The target is chorismate mutase: MRPFSLVALAALSLAGCTTTSTDSPALAPLLDAIEQRLSLAEDVALHKWDQGQPVQATQREQQVLAHVRAAAPAYGLTPQRAEAFFADQIEANKLVQYTLLSRWHRQGVAPDTPRQDLQQQLRPQLDRLQATLLGQLATFEQQPPRACAARLADALASRPVDNLTRNALIRATGQLCDKP

The starting antibody Fv, numbered sequentially along each chain, is: VH: EVQLQESGPSLVKPSQTLSLTCSVTGDSIIGDSWSWIRKFPGNKLEYMGYIRYNGIASYHPSLKSRISITRDTSKNQHYLQLSSVTTEDTATYYCANGGRRYWGEGTLVTVSA VL: DIVLTQSPATLSVTPGDSVSLSCRASQSVSKLLHWYQQKSHESPRLLIKYAKELVSGIPSRFSGSGSGTDFTLSINSVETEDFGMYFCQQSGGSPVTFGGGTKLEIK

Predicted complex (target, then binder):
Amino acid sequence: MRPFSLVALAALSLAGCTTTSTDSPALAPLLDAIEQRLSLAEDVALHKWDQGQPVQATQREQQVLAHVRAAAPAYGLTPQRAEAFFADQIEANKLVQYTLLSRWHRQGVAPDTPRQDLQQQLRPQLDRLQATLLGQLATFEQQPPRACAARLADALASRPVDNLTRNALIRATGQLCDKP
Amino acid sequence: EVQLQESGPSLVKPSQTLSLTCSVTGDSIIGDSWSWIRKFPGNKLEYMGYIRYNGIASYHPSLKSRISITRDTSKNQHYLQLSSVTTEDTATYYCANGGRRYWGEGTLVTVSA
Amino acid sequence: DIVLTQSPATLSVTPGDSVSLSCRASQSVSKLLHWYQQKSHESPRLLIKYAKELVSGIPSRFSGSGSGTDFTLSINSVETEDFGMYFCQQSGGSPVTFGGGTKLEIK
């Protein structure tokens, strides 16, 4: 007693449900790590607000990219891939900083919250997250999803974050699905 | 023009949870940090905590075990909850933006049996 | 916690007098000290940010000075609308704290 219509319906339903959620198990942890780094952007912006400094820090950014290129082989990443990914992290972080600073300039005040010291607190946190991000990128590279752009778009759309964070995540993943 | 307004009960019994709402008009709460401050009888001001644009809250250490600050971006509101209140929590409660340029009108909350 | 000590607790003056209100921090807060006015039945109003910067819309008779631990709010030629409470507040250390206030009242 095995009606083929019942078996066909069950097989179709199970196959359709199981392939969409596990296609790239490394994507969510990578996005989590990117979001952690983005969460420091406000504190960096507050430092720049207090000191009257620009968001663009070309020499510091070039130093960060040089360190990422040098570290990449230890993770099994090409220097070019690691650099492209981290250039996106830097630009995403600047997107958040510019957005917040523009609002603060319009209001005439920035949030008056306790500050973190840039050298002793913020930069060490950013350095630890650099290592975390390179590790997560390397894990993602081992089995990228077949439809990377579509899977990334779905993951970004479904994340429970505010619109500024979502836009920054979109910027931070701009080259993630590029082909070698 | 940004405007803030506190709302909630004016009388709370000891051991209950105080719940207040700050309604924001004239701008979105997503793009700023939002804070709660209270003024005790005798004009002592206390900074209670804030919630960042990304929804992460930070609290005064003395309140950390019993305070919660949350938000609902669809309603453009942020909220204060203070659990296990005593008569020492009697104060006027204010919400303000992160730079404290804009303040609500304040709401007096009395904690008594 | 960083303690902010304001003095005097009460200052009685006649309109037209010039006055100075003191705020002393128990440890350095750099320039991260702000001044507020609160009149009766009103919310606090930010007057001076970062020790010395006059907030847009605040009369120029208000000024701030100091850095580190010793700060002063000055009012040149007090007007009747200036009577009320004045608070200093720091964000140089965690947690954020306020001073106890100075009451400016009519003599």

All structures and mutational effects described here are inferred from computational predictions rather than measured.

## Variant 1: VL K49N

With VL K49N, predicted binding stays about level. The framework lysine hydrogen-bonds to the backbone of target G108 and rests against V109, whereas the shorter asparagine only grazes V109. VH S33 also loses its hydrogen bond to target E42. These contacts appear dispensable, but the starting design is retained.

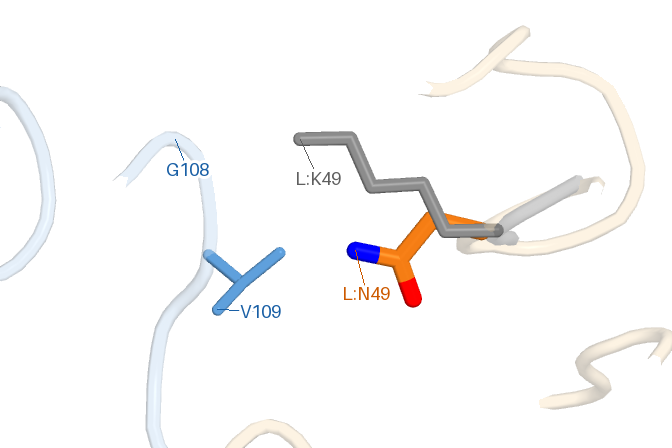
VL K49N beside target G108 and V109, with the old side chain gray, the new one orange and target residues blue. These views use one predicted model apiece and draw its polar contacts as dashes; the text follows the consensus of the predictions, so the two can differ.

## Variant 2: VH N54Y and R101F

Together, VH N54Y and R101F are predicted to weaken binding sharply. Both rings make closer contacts than their predecessors, Y54 with target S39 and E42, and F101 with target V109. However, VH D32 and S33 lose their hydrogen bonds to the target, and S33 its packing against target P111. The added rings may disturb CDR-H1, although neither can be blamed individually.

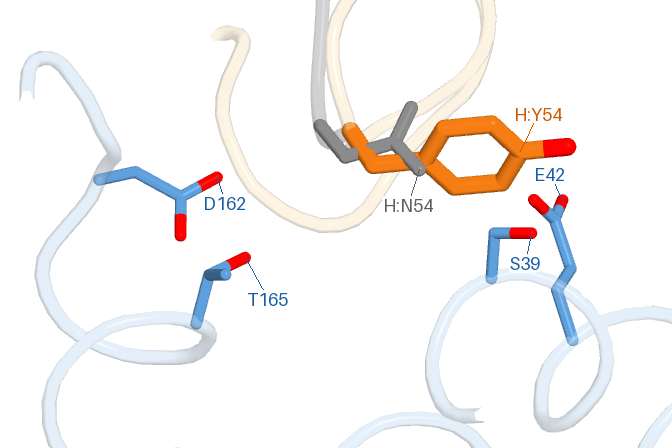
VH N54Y with target S39, E42, D162 and T165.

## Variant 3: VH R52E and VL S91K

VH R52E with VL S91K puts modelled binding far below the best design so far. Originally, R52 forms salt bridges with target E42 and D43, and S91 hydrogen-bonds to target D112. The variant cannot be placed reliably, so its contacts are unknown, but repulsion between the new glutamate and the acidic pair is plausible.

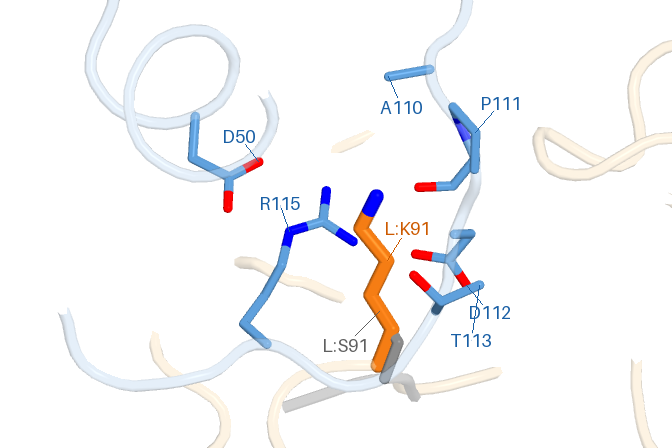
VL S91K, superimposed on the earlier design's pose, near target D112, T113 and R115.

## Variant 4: VH D32E and VL S91T

With VH D32E and VL S91T, predicted binding falls. E32 preserves the hydrogen bond to target Q107, but T91 lies against target D112 without serine's hydrogen bond, and VL H34 loses its hold on that aspartate. Threonine's extra methyl group may disrupt this polar site, though its effect is not isolated.

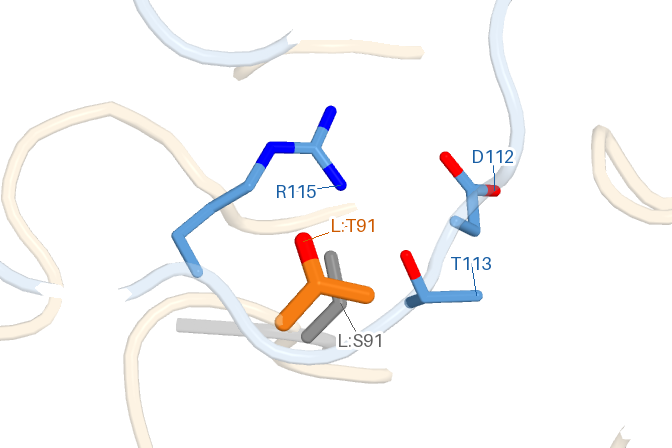
VL S91T with target D112, T113 and R115.

## Variant 5: VH I30N

VH I30N is predicted to leave binding essentially unchanged. Isoleucine has no persistent target contact, and asparagine merely brushes target R103, consistent with a peripheral position in CDR-H1. The mutation is not kept.

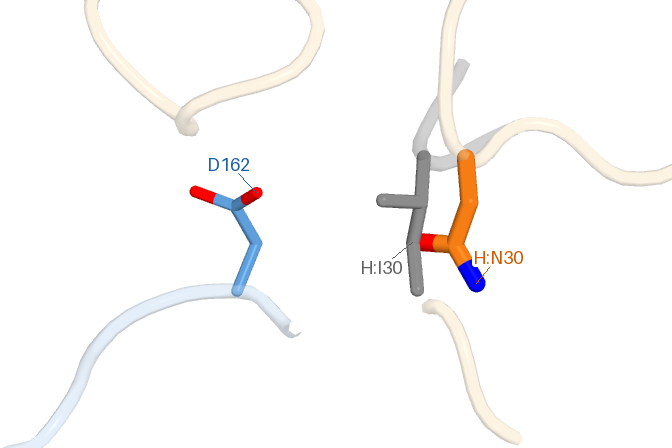
VH I30N near target D162.

## Variant 6: VH Y53H and Y102H

VH Y53H with Y102H lowers computed binding relative to the best design so far. In CDR-H2, Y53 spans target E42, L100, D162 and L164, while the smaller histidine packs against L164 alone. Hydrogen bonds from CDR-H1 to target R103 and Q107 also disappear. Neither residue at VH 102 steadily contacts the target, making position 53 the likelier cause.

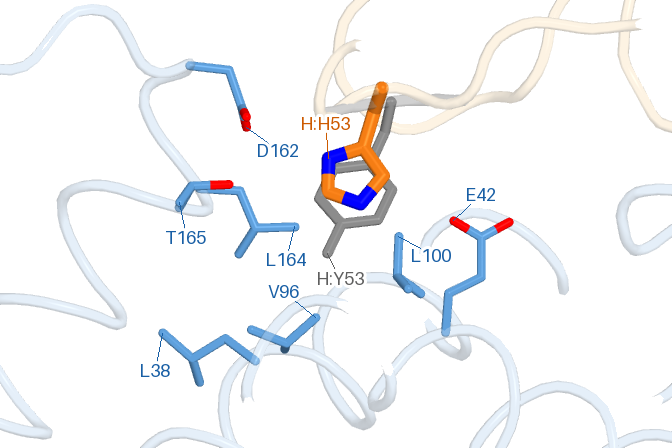
VH Y53H among target E42, L100, D162 and L164.

## Variant 7: VH Y53K

With VH Y53K alone, predicted binding drops steeply. No dependable bound arrangement emerges. A flexible, charged lysine presumably cannot replace a broad ring against target L100 and L164, even with acidic residues nearby.

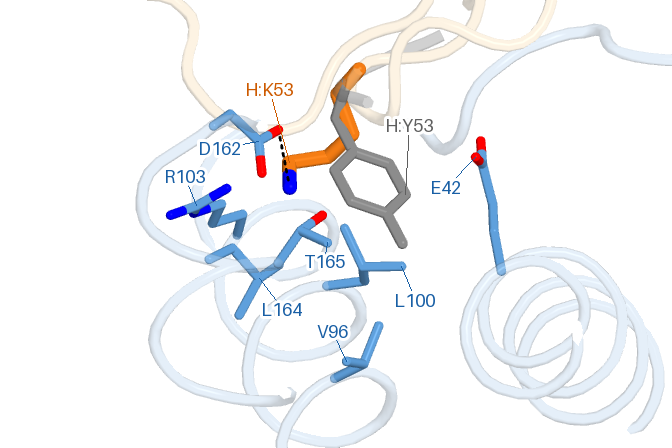
VH Y53K with target E42, L100, D162 and L164.

## Variant 8: VH D32Y

VH D32Y is predicted to make little difference to binding. Tyrosine exchanges the hydrogen bond to target Q107 for packing against R103 and Q107. Meanwhile, VH S33 loses its bond to target E42, and VH R52 its salt bridge to target D43. Gains and losses may cancel, and the starting design remains in place.

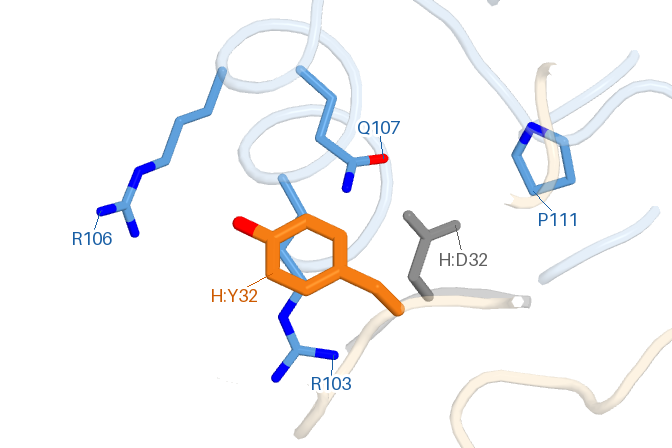
VH D32Y beside target R103 and Q107.

## Variant 9: VH I30D and R101Q

VH I30D with R101Q raises modelled binding above the best design so far. In CDR-H3, glutamine settles against target V109, which arginine only skimmed. D30 gains light contact with target R103 and N163. Closer packing and a more suitable charge near R103 could each contribute. Both mutations are carried forward.

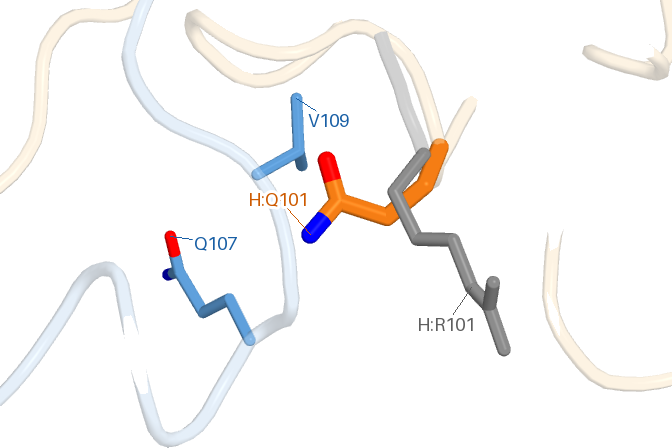
VH R101Q with target Q107 and V109.

## Variant 10: VH D30N and Y53L

With VH D30N and Y53L, predicted binding declines. N30 loses aspartate's faint contacts, and leucine only grazes target L100, D162 and L164, no longer reaching E42. VH S33 also stops packing against target P111. Although the mutations are not separated, hydrophobicity alone seems insufficient at VH 53.

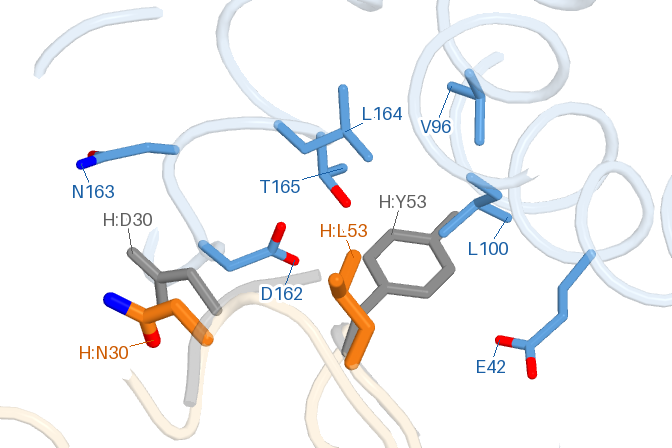
VH Y53L and D30N near target E42, L100, D162, N163 and L164.

## Variant 11: VH G31D

VH G31D is predicted to leave binding much as it is. Glycine makes only slight contact with target R103 in this background, whereas aspartate packs against it and forms a salt bridge. The contacts do not explain the absence of a gain, and the mutation is not retained.

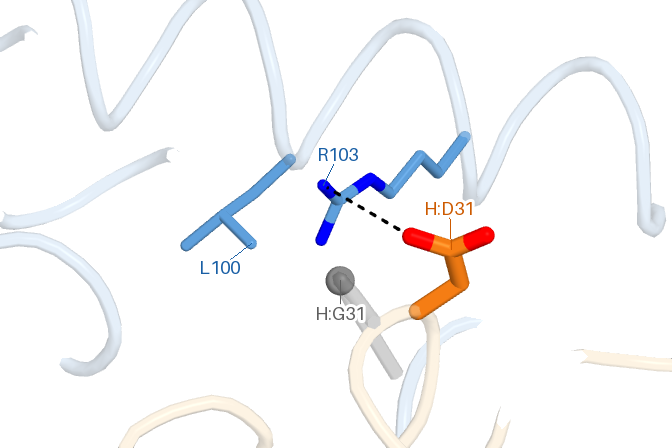
VH G31D with target L100 and R103.

## Variant 12: VH R52K and N97Y

VH R52K with N97Y takes computed binding below the best design so far. Lysine keeps the salt bridge to target E42 and bonds to the S39 backbone, but loses D43. Y97 adds a hydrogen bond to target Q107 where asparagine had no stable contact, while VH G98 loses its backbone bond to target D112. The new bonds apparently fail to compensate.

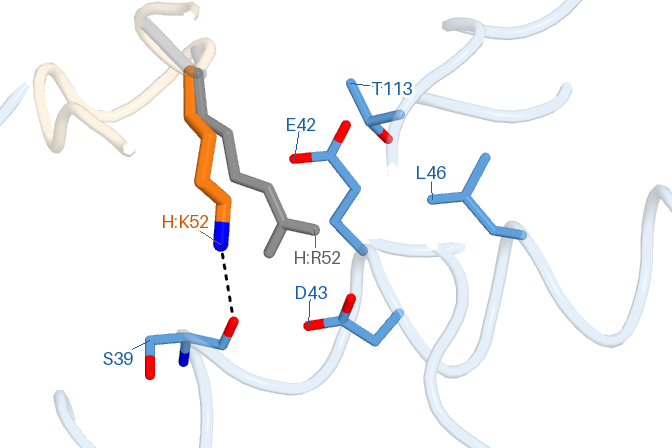
VH R52K with target S39, E42 and D43.

## Variant 13: VH G99E and VL S94T

With VH G99E and VL S94T, predicted binding falls markedly. Glutamate presses against target V109, A110 and P111, which glycine only brushed, while threonine loosens serine's contact with target P114. VH S33 also loses its packing against target P111. Bulk and negative charge near target D112 may be costly, but either mutation could contribute.

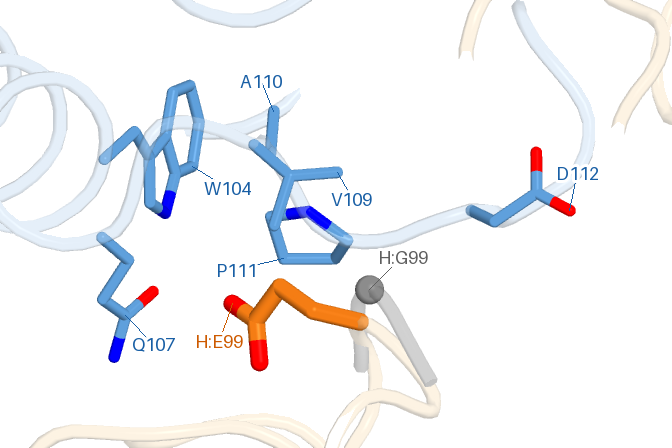
VH G99E along target V109, A110, P111 and D112.

## Variant 14: VH R52Y and Q101Y

VH R52Y and Q101Y are together predicted to weaken binding greatly. The modelled placement is too uncertain to show whether Y101 preserves glutamine's contact with target V109. Neutral Y52 cannot reproduce the salt bridges to target E42 and D43, which plausibly contributes to the loss.

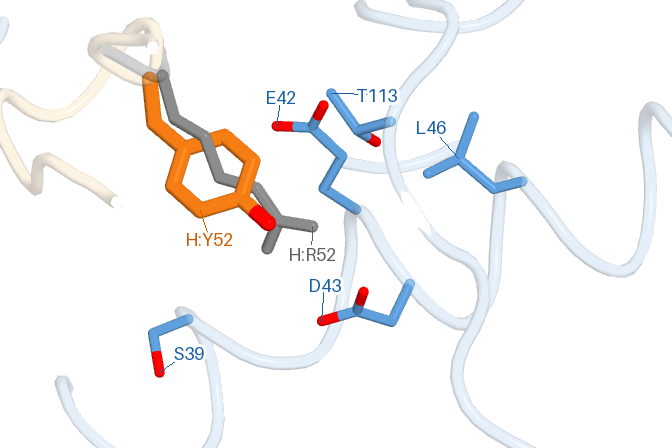
VH R52Y, superimposed on the earlier design's pose, near target E42, D43 and L46.

## Variant 15: VL G92H

VL G92H lifts predicted binding above the best design so far. Glycine has no lasting target contact, whereas histidine forms a backbone-to-backbone hydrogen bond with target R115. Because the ring does not make this bond, the benefit may come from restricting the conformation of CDR-L3. The mutation is carried forward.

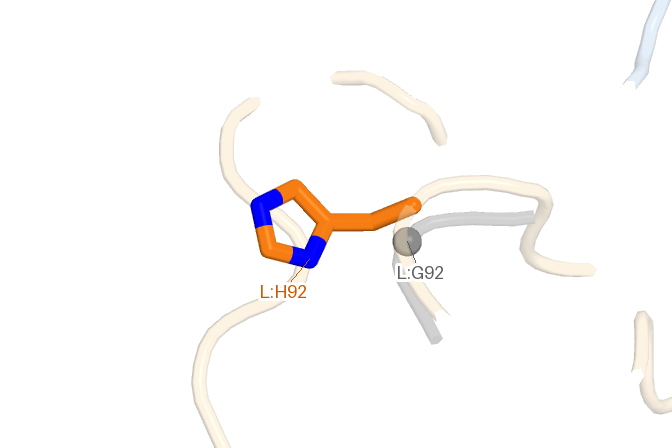
VL G92H, with no target residue close enough to be drawn.

## Variant 16: VH R100G and VL S91F

With VH R100G and VL S91F, predicted binding rises. Target D112 loses its salt bridge and backbone bond with R100, along with hydrogen bonds from VL S91 and H34. In exchange, F91 packs against target D112 and R115, VH Y47 hydrogen-bonds to D112, and VL Q89 fits more closely against it. Removing arginine may make room for the ring, although neither mutation is tested alone. Both are kept.

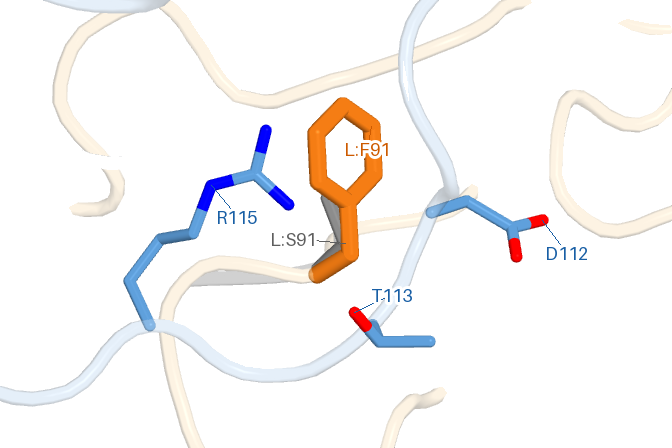
VL S91F with target D112, T113 and R115.

## The resulting design

The best design overall combines VH I30D, R100G and R101Q with VL S91F and G92H, and is predicted to bind far better than the starting design: VH: EVQLQESGPSLVKPSQTLSLTCSVTGDSIDGDSWSWIRKFPGNKLEYMGYIRYNGIASYHPSLKSRISITRDTSKNQHYLQLSSVTTEDTATYYCANGGGQYWGEGTLVTVSA VL: DIVLTQSPATLSVTPGDSVSLSCRASQSVSKLLHWYQQKSHESPRLLIKYAKELVSGIPSRFSGSGSGTDFTLSINSVETEDFGMYFCQQFHGSPVTFGGGTKLEIK

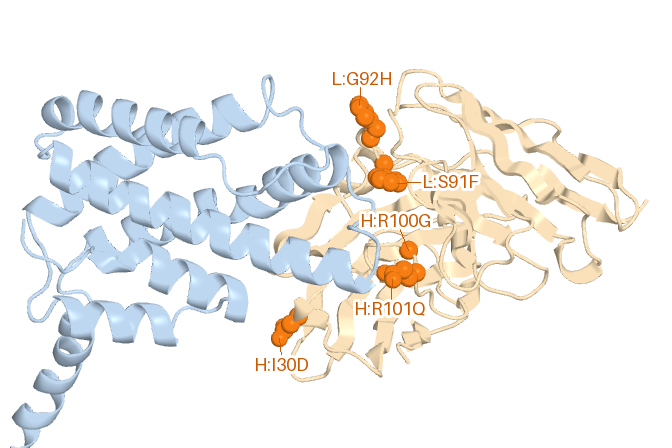
The final complex, with the target pale blue, the binder pale orange and side chains that differ from the start as orange spheres.

The predictions favor arginine at VH 52, bridging target E42 and D43, and tyrosine at VH 53, covering the surface around target L100 and L164. Every variant replacing either fares worse, though only Y53K is tested alone.

Along the target loop, they favor hydrogen bonds to D112 from VH Y47, VL Q89 and the VH G98 backbone, with phenylalanine at VL 91 paired with glycine at VH 100. A salt bridge to D112 appears unnecessary. VL H92 engages the backbone of target R115, VL S94 and V96 sit against target P114, and VH Q101, introduced alongside VH D30, meets target V109.

The modelled losses, mostly from paired mutations, caution against acidic residues at VH 52 or 99, aromatic rings at VH 54 and 101, and lysine or threonine at VL 91. Extra contacts from VH 31 or 32 bring no clear predicted gain, so preserving the CDR-H2 anchors and a close fit around target D112 appears to matter more.